# A nanobody against a Niabella porin family protein

A phenylalanine, set just ahead of a glycine in one of the target's loops, is the landmark of this site, which also takes in neighboring strands. The target is a porin family protein from Niabella, possibly one domain of it, and the binder is a nanobody. Every structure and outcome here comes from computer prediction, with no laboratory measurement behind it.

Target: MYIKKLTLAIAAVMSTVMMNAQSGLGIQAGVNFANVAGKDVSGAKLKTGFQVGVNYDLKMSEEFSLQPGLNYLQNGLKATGTFGDNTSSELKLNLPFLQLPILFKYHPEVSDGNKVILAAGPYASYGIGKIKASSGNMSETEDWGNINDGGFKRFDAGVKLIIGYELRNGLSLNLNGDLGLTRAVEDVKAHYSAFGITLGYRFK

Starting nanobody: EVQLVESGGGQVETGGSLRLSCQASGSTSSINFWAWFRQRPGKEREFVATIWRILSFKTYGSSVKGRFTISRDNAKSTVYLQMNSLKPEDTAVYYCYAGYDDGGSWGQGTQVTVSS

Numbering runs sequentially along each chain, without an antibody scheme. Each round tests swaps in the nanobody against the working design, the best so far.

## Round 1: p.Phe57Trp and p.Gly103Asn

What happens when p.Phe57Trp in CDR2 accompanies p.Gly103Asn in CDR3? The pair is predicted to destabilize the complex and is dropped. Originally, Phe57 rests on target Leu91 and Ala133, and Gly103 makes a backbone hydrogen bond to target Thr82. The variant has no reliable pose, so neither swap can be singled out.

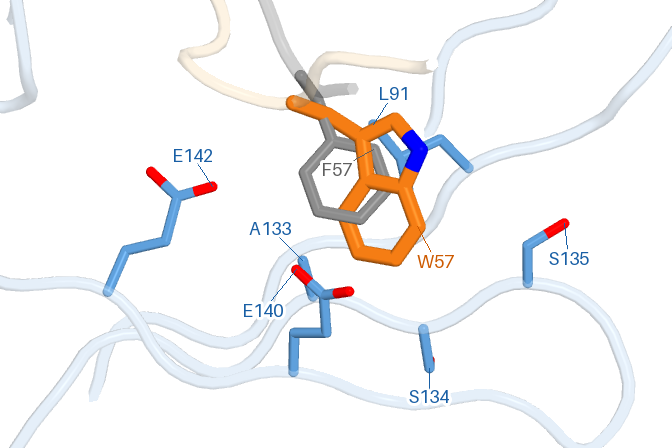
The p.Phe57Trp swap near target Leu91 and Ala133, with the old side chain gray, the new one orange and target residues blue. These views use one predicted model apiece and draw its polar contacts as dashes; only those that persist from model to model count as bonds in the text.

## Round 2: p.Phe57Trp

How does p.Phe57Trp fare alone? Predicted binding is reduced, and Phe57 stays. Again the nanobody cannot be placed with confidence. The larger indole may not fit against target Leu91 and Ala133 in this arrangement.

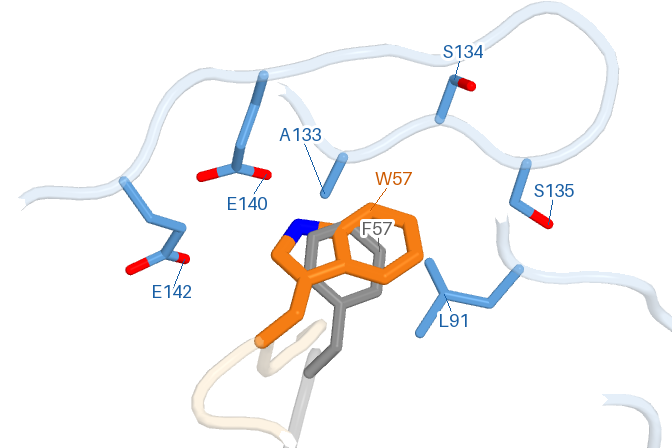
Position 57 with p.Phe57Trp, beside target Leu91, Ala133 and Ser135.

## Round 3: p.Phe33Tyr and p.Lys58Arg

What do p.Phe33Tyr in CDR1 and p.Lys58Arg in CDR2 do together? The variant is inferior by the score and is discarded. Phe33 lies against target Gly81, Thr82 and Phe83, while Lys58 has no lasting contact. An added hydroxyl could crowd that loop, but with two swaps and an uncertain pose, this is conjecture.

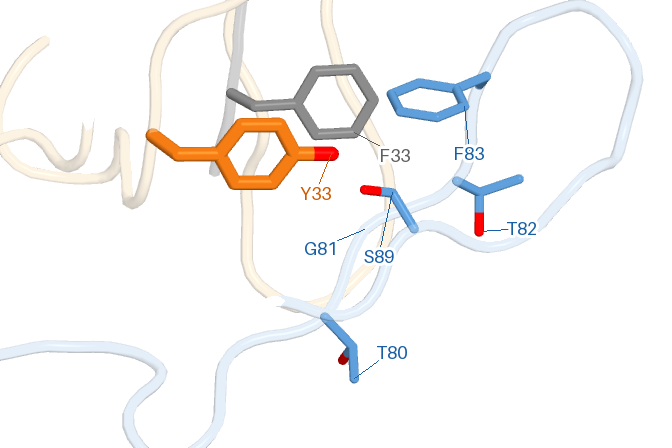
The p.Phe33Tyr swap with target Gly81, Thr82 and Phe83.

## Round 4: p.Trp52Leu and p.Asp101Asn

How does the complex respond to p.Trp52Leu in CDR2 with p.Asp101Asn in CDR3? Predicted binding is reduced, so both are rejected. Trp52 covers target Ala79, Thr80, Ser89 and Leu91, a span leucine would struggle to match. Asp101 forms a salt bridge with target Lys45 and hydrogen bonds to Thr80 and, through backbone, Thr82. No dependable pose emerges to show which change matters.

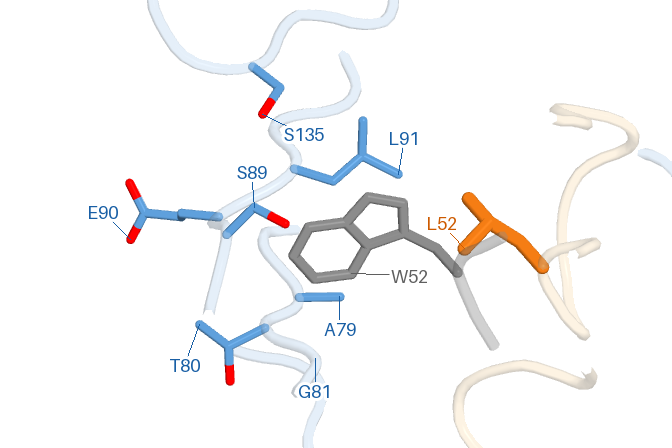
The p.Trp52Leu swap among target Ala79, Thr80, Ser89 and Leu91.

## Round 5: p.Asp101Asn

What does p.Asp101Asn do by itself? It is predicted to destabilize the complex, and Asp101 stays. The neutral amide cannot form the salt bridge to target Lys45, and it also changes the hydrogen bonding offered to Thr80. Without a trustworthy pose, the cause remains open.

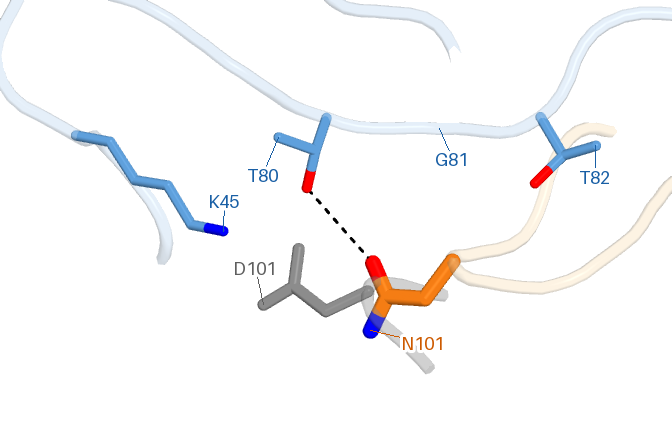
The p.Asp101Asn swap near target Lys45, Thr80 and Thr82.

## Round 6: p.Phe57Tyr

What comes of p.Phe57Tyr? Predicted binding is essentially unchanged, and the working design stands. Tyrosine meets target Leu91 and Ala133 just as phenylalanine does, so its hydroxyl seems to add little.

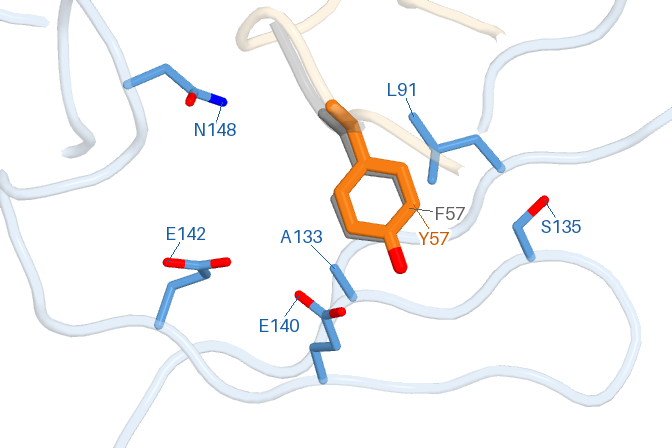
The p.Phe57Tyr swap beside target Leu91 and Ala133.

## Round 7: p.Asp101Glu

Does p.Asp101Glu make a difference? The two designs are about level by the score, so Asp101 remains. The longer acid keeps the salt bridge to target Lys45 and the bonds to Thr80 and Thr82. Nanobody Tyr100 loses one backbone hydrogen bond to Thr82, apparently at little cost.

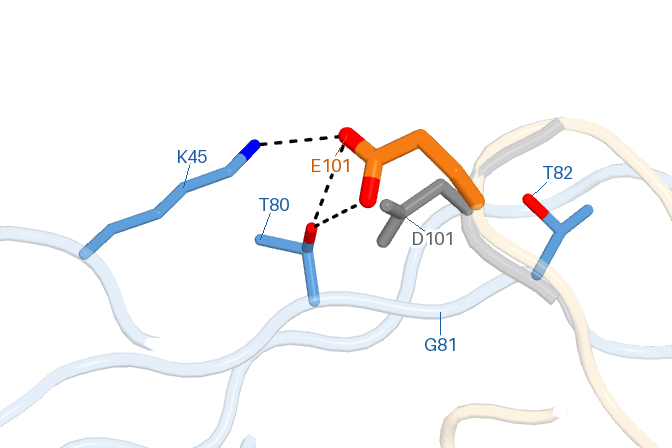
The p.Asp101Glu swap with target Lys45, Thr80 and Thr82.

## Round 8: p.Ile54Phe and p.Leu55Ile

What follows from p.Ile54Phe and p.Leu55Ile, neighbors in CDR2? They are predicted to stabilize the complex, and both enter the working design. Ile54 touches only target Leu77, whereas Phe54 reaches Val41, Phe152, Val185 and Val188, nonpolar partners suited to an aromatic ring. Position 55 moves from target Leu93 and Phe152 to Leu91, Leu93 and Glu142.

The pose shifts as well. Nanobody Ser29 now meets target Asp40 and Val41 and bonds backbone to backbone with Ser42, while nanobody Tyr97 and Tyr100 each lose a hydrogen bond. The credit belongs to the pair.

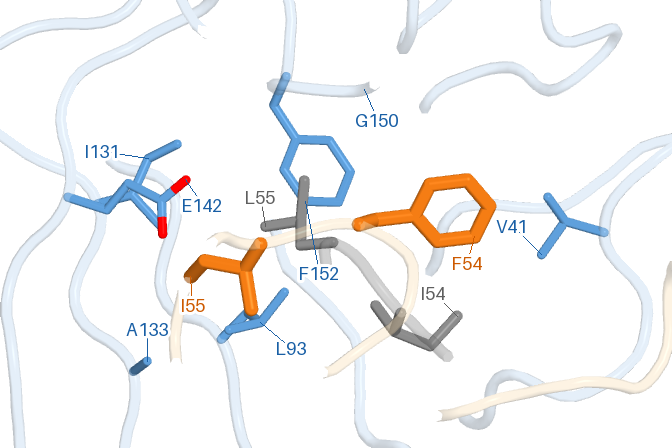
The p.Ile54Phe and p.Leu55Ile swaps among target Val41, Leu93, Glu142 and Phe152.

## Round 9: p.Asp101His and p.Asp102Ala

How do p.Asp101His and p.Asp102Ala in CDR3 compare with the working design? They are inferior by the score and are set aside. His101 touches target Gly43, giving up aspartate's links to Lys45 and Thr80, and Ala102 loses a marginal contact with Thr82. Nanobody Ser29 also lets go of target Val41 and Ser42, so the cost may arise partly outside CDR3.

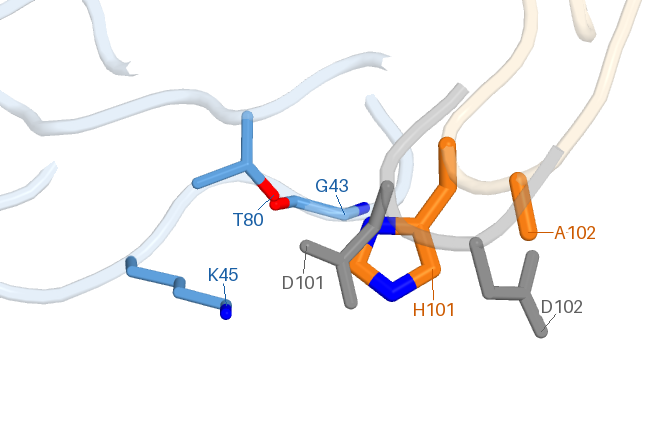
The p.Asp101His and p.Asp102Ala swaps near target Gly43, Lys45 and Thr80.

## Round 10: p.Phe57Trp

What does p.Phe57Trp do in the present working design? Predicted binding is improved, and Trp57 is adopted. Phe57 contacts target Leu91, Ser135 and Glu140; the indole keeps these and adds Ala133, Ser134, Met138 and Ser139. Nanobody Phe54 also gains target Leu77 and Ala79. This swap is unfavorable in round 2, so the shifted pose has probably made room for the broader ring.

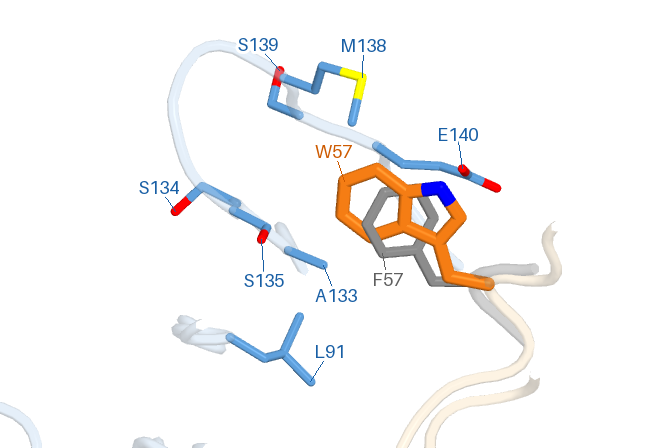
The p.Phe57Trp swap with target Leu91, Ala133 to Ser135, and Met138 to Glu140.

## Round 11: p.Phe33Ile and p.Gly103Asn

What is the effect of p.Phe33Ile with p.Gly103Asn? The combination is superior by the score, and both carry forward. Ile33 keeps target Gly81 and Phe83 but leaves Thr82, which position 103 only grazes before and after. Nanobody Asn32, Trp52 and Phe54 gain target Thr80, Gly81 and Leu91, respectively. Less bulk at 33 may let these neighbors settle closer, though neither swap is isolated.

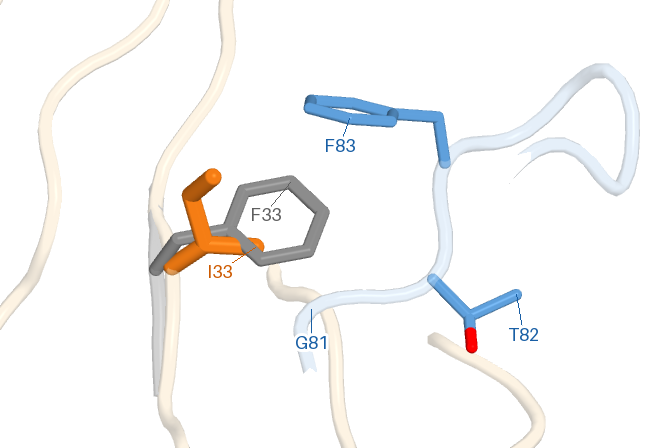
The p.Phe33Ile swap beside target Gly81, Thr82 and Phe83.

## Round 12: p.Ser29Gly and p.Gly99Asn

Where do p.Ser29Gly in CDR1 and p.Gly99Asn in CDR3 lead? Predicted binding is sharply reduced, and neither is kept. Ser29 lies against target Asp40 and Val41 and hydrogen bonds with Ser42 and Gly43; glycine retains only a backbone bond to Ser42. Position 99 trades a faint contact with target Thr82 for packing on Gly81, which nanobody Trp52 loses. A loosened CDR1 and crowding by Asn99 are both plausible causes.

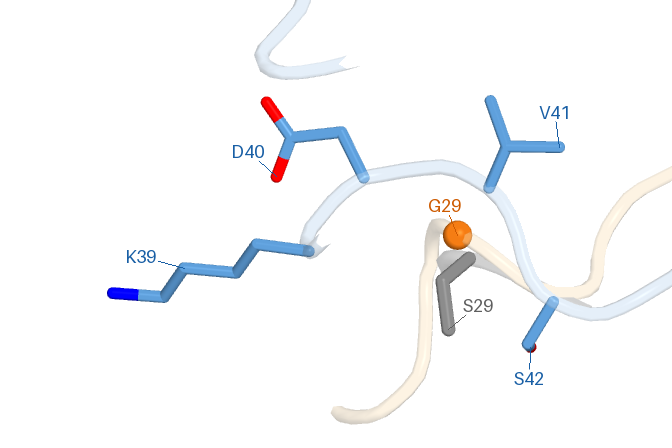
The p.Ser29Gly swap along target Lys39, Asp40, Val41 and Ser42.

## Round 13: p.Trp57Phe

What does p.Trp57Phe do at this stage? It is predicted to destabilize the complex, so Trp57 stays. The smaller ring holds target Ser135, Met138 and Glu140 but loses Leu91, Ala133, Ser134 and Ser139. Nanobody Phe54 also leaves Leu91. As in round 10, this pose appears to reward the indole's breadth.

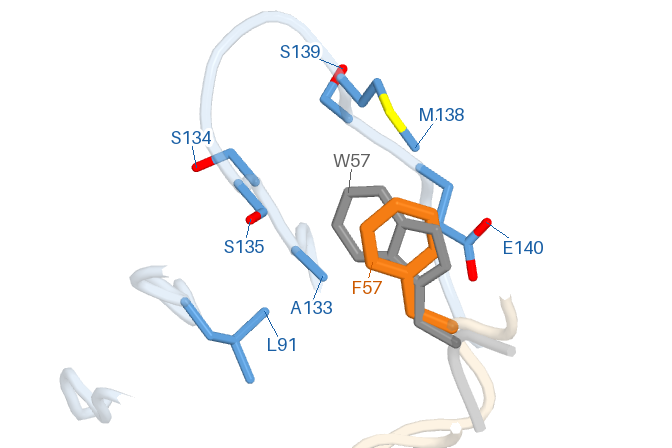
The p.Trp57Phe swap with target Leu91, Ala133, Ser135, Met138 and Glu140.

## Round 14: p.Asp101Thr

How does p.Asp101Thr turn out? Predicted binding is about the same, and Asp101 is retained. Threonine gives up the salt bridge to target Lys45 but keeps the backbone bond to Thr82, and nanobody Tyr100 gains another. The charge seems dispensable in this design, so it offers no general explanation for the asparagine and histidine results.

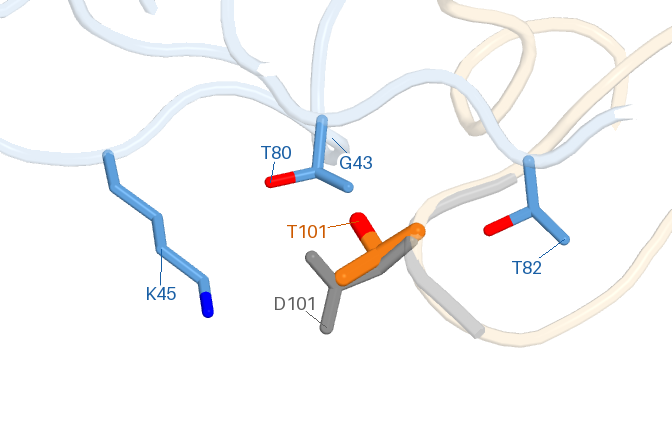
The p.Asp101Thr swap near target Lys45, Thr80 and Thr82.

## Round 15: p.Ile55Leu

What results from p.Ile55Leu? The variant is far inferior by the score, and Ile55 stays. Leucine keeps target Leu91, Leu93 and Glu142 and even adds Phe152, so its own contacts do not explain the drop. Elsewhere, some contacts form, while nanobody Asn32, Trp52 and Phe54 lose links to target Gly43, Glu90 and Leu77, respectively. Isoleucine's branch near the backbone may help position CDR2.

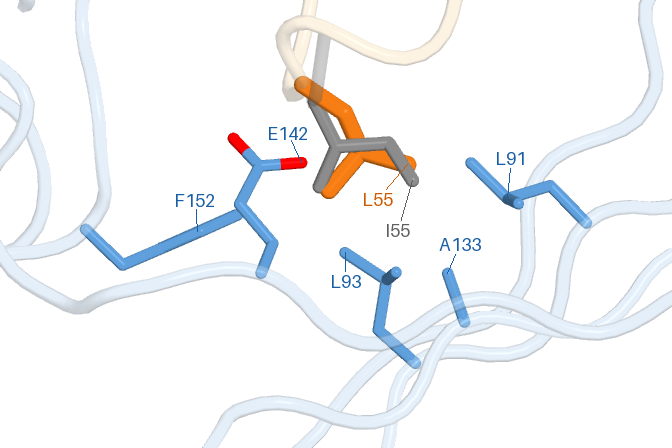
The p.Ile55Leu swap among target Leu91, Leu93, Glu142 and Phe152.

## Round 16: p.Ile33Val

What does p.Ile33Val bring? It is predicted to stabilize the complex and joins the working design. Valine keeps target Gly81 and Phe83 with one carbon fewer. Nanobody framework residue Phe37 gains target Gly84 and Asp85, and Trp52 gains Phe83, although Asn32, Trp52 and Tyr97 each lose a contact. The smaller side chain may let the target loop nestle further in.

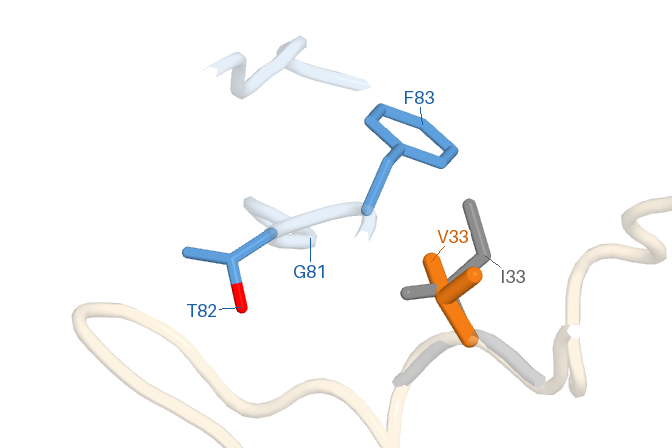
The p.Ile33Val swap with target Gly81, Thr82 and Phe83.

## Round 17: p.Tyr97Gly

How does p.Tyr97Gly in CDR3 fare? Predicted binding is reduced, and Tyr97 remains. Tyrosine lies along target Thr82, Phe83 and Gly84, hydrogen bonding to Thr82 and the Gly84 backbone, while glycine merely brushes Phe83. Nanobody Phe37, Thr50 and Trp52 also lose contacts with this stretch, and gains elsewhere seem not to compensate.

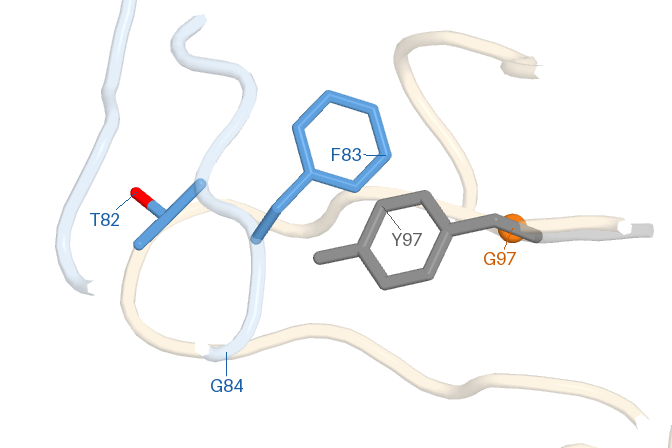
The p.Tyr97Gly swap beside target Thr82, Phe83 and Gly84.

## The final design

The best design comes from round 16 and differs from the start by p.Phe33Val, p.Ile54Phe, p.Leu55Ile, p.Phe57Trp and p.Gly103Asn. It is far superior by the score, and its interface is predicted with confidence.

Final nanobody: EVQLVESGGGQVETGGSLRLSCQASGSTSSINVWAWFRQRPGKEREFVATIWRFISWKTYGSSVKGRFTISRDNAKSTVYLQMNSLKPEDTAVYYCYAGYDDNGSWGQGTQVTVSS

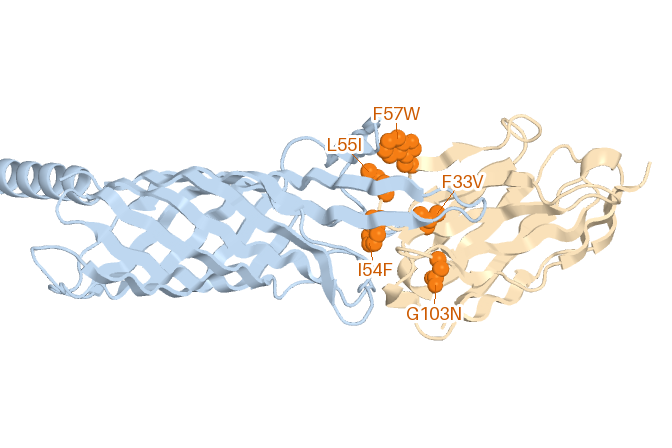
The whole final complex, with the target pale blue, the nanobody pale orange and side chains that differ from the start as orange spheres.

## What this target wants from a binder

Around target Phe83, the predictions favor a small, branched nonpolar residue at nanobody position 33 and a tyrosine at 97 that both packs and hydrogen bonds. Nanobody Phe37, Thr50 and Trp52 complete this enclosure.

Around target Leu91, they favor aromatic Phe54, isoleucine at 55 and the broad ring of Trp57, with tryptophan helping only after the CDR2 pair is in place. Nanobody Ser29 supplies hydrogen bonds to target Ser42 and Gly43, and CDR3 backbone bonds hold target Thr82. Position 101 accepts aspartate, glutamate or threonine in the designs where each is tried.

The predictions disfavor leucine at 55 in the later pose, glycine at 97, asparagine at 101 in the starting design and, most strongly among the pairs, p.Ser29Gly with p.Gly99Asn. The other paired losses, involving Tyr33, Leu52 and His101, also call for caution, though none can be pinned on that residue alone.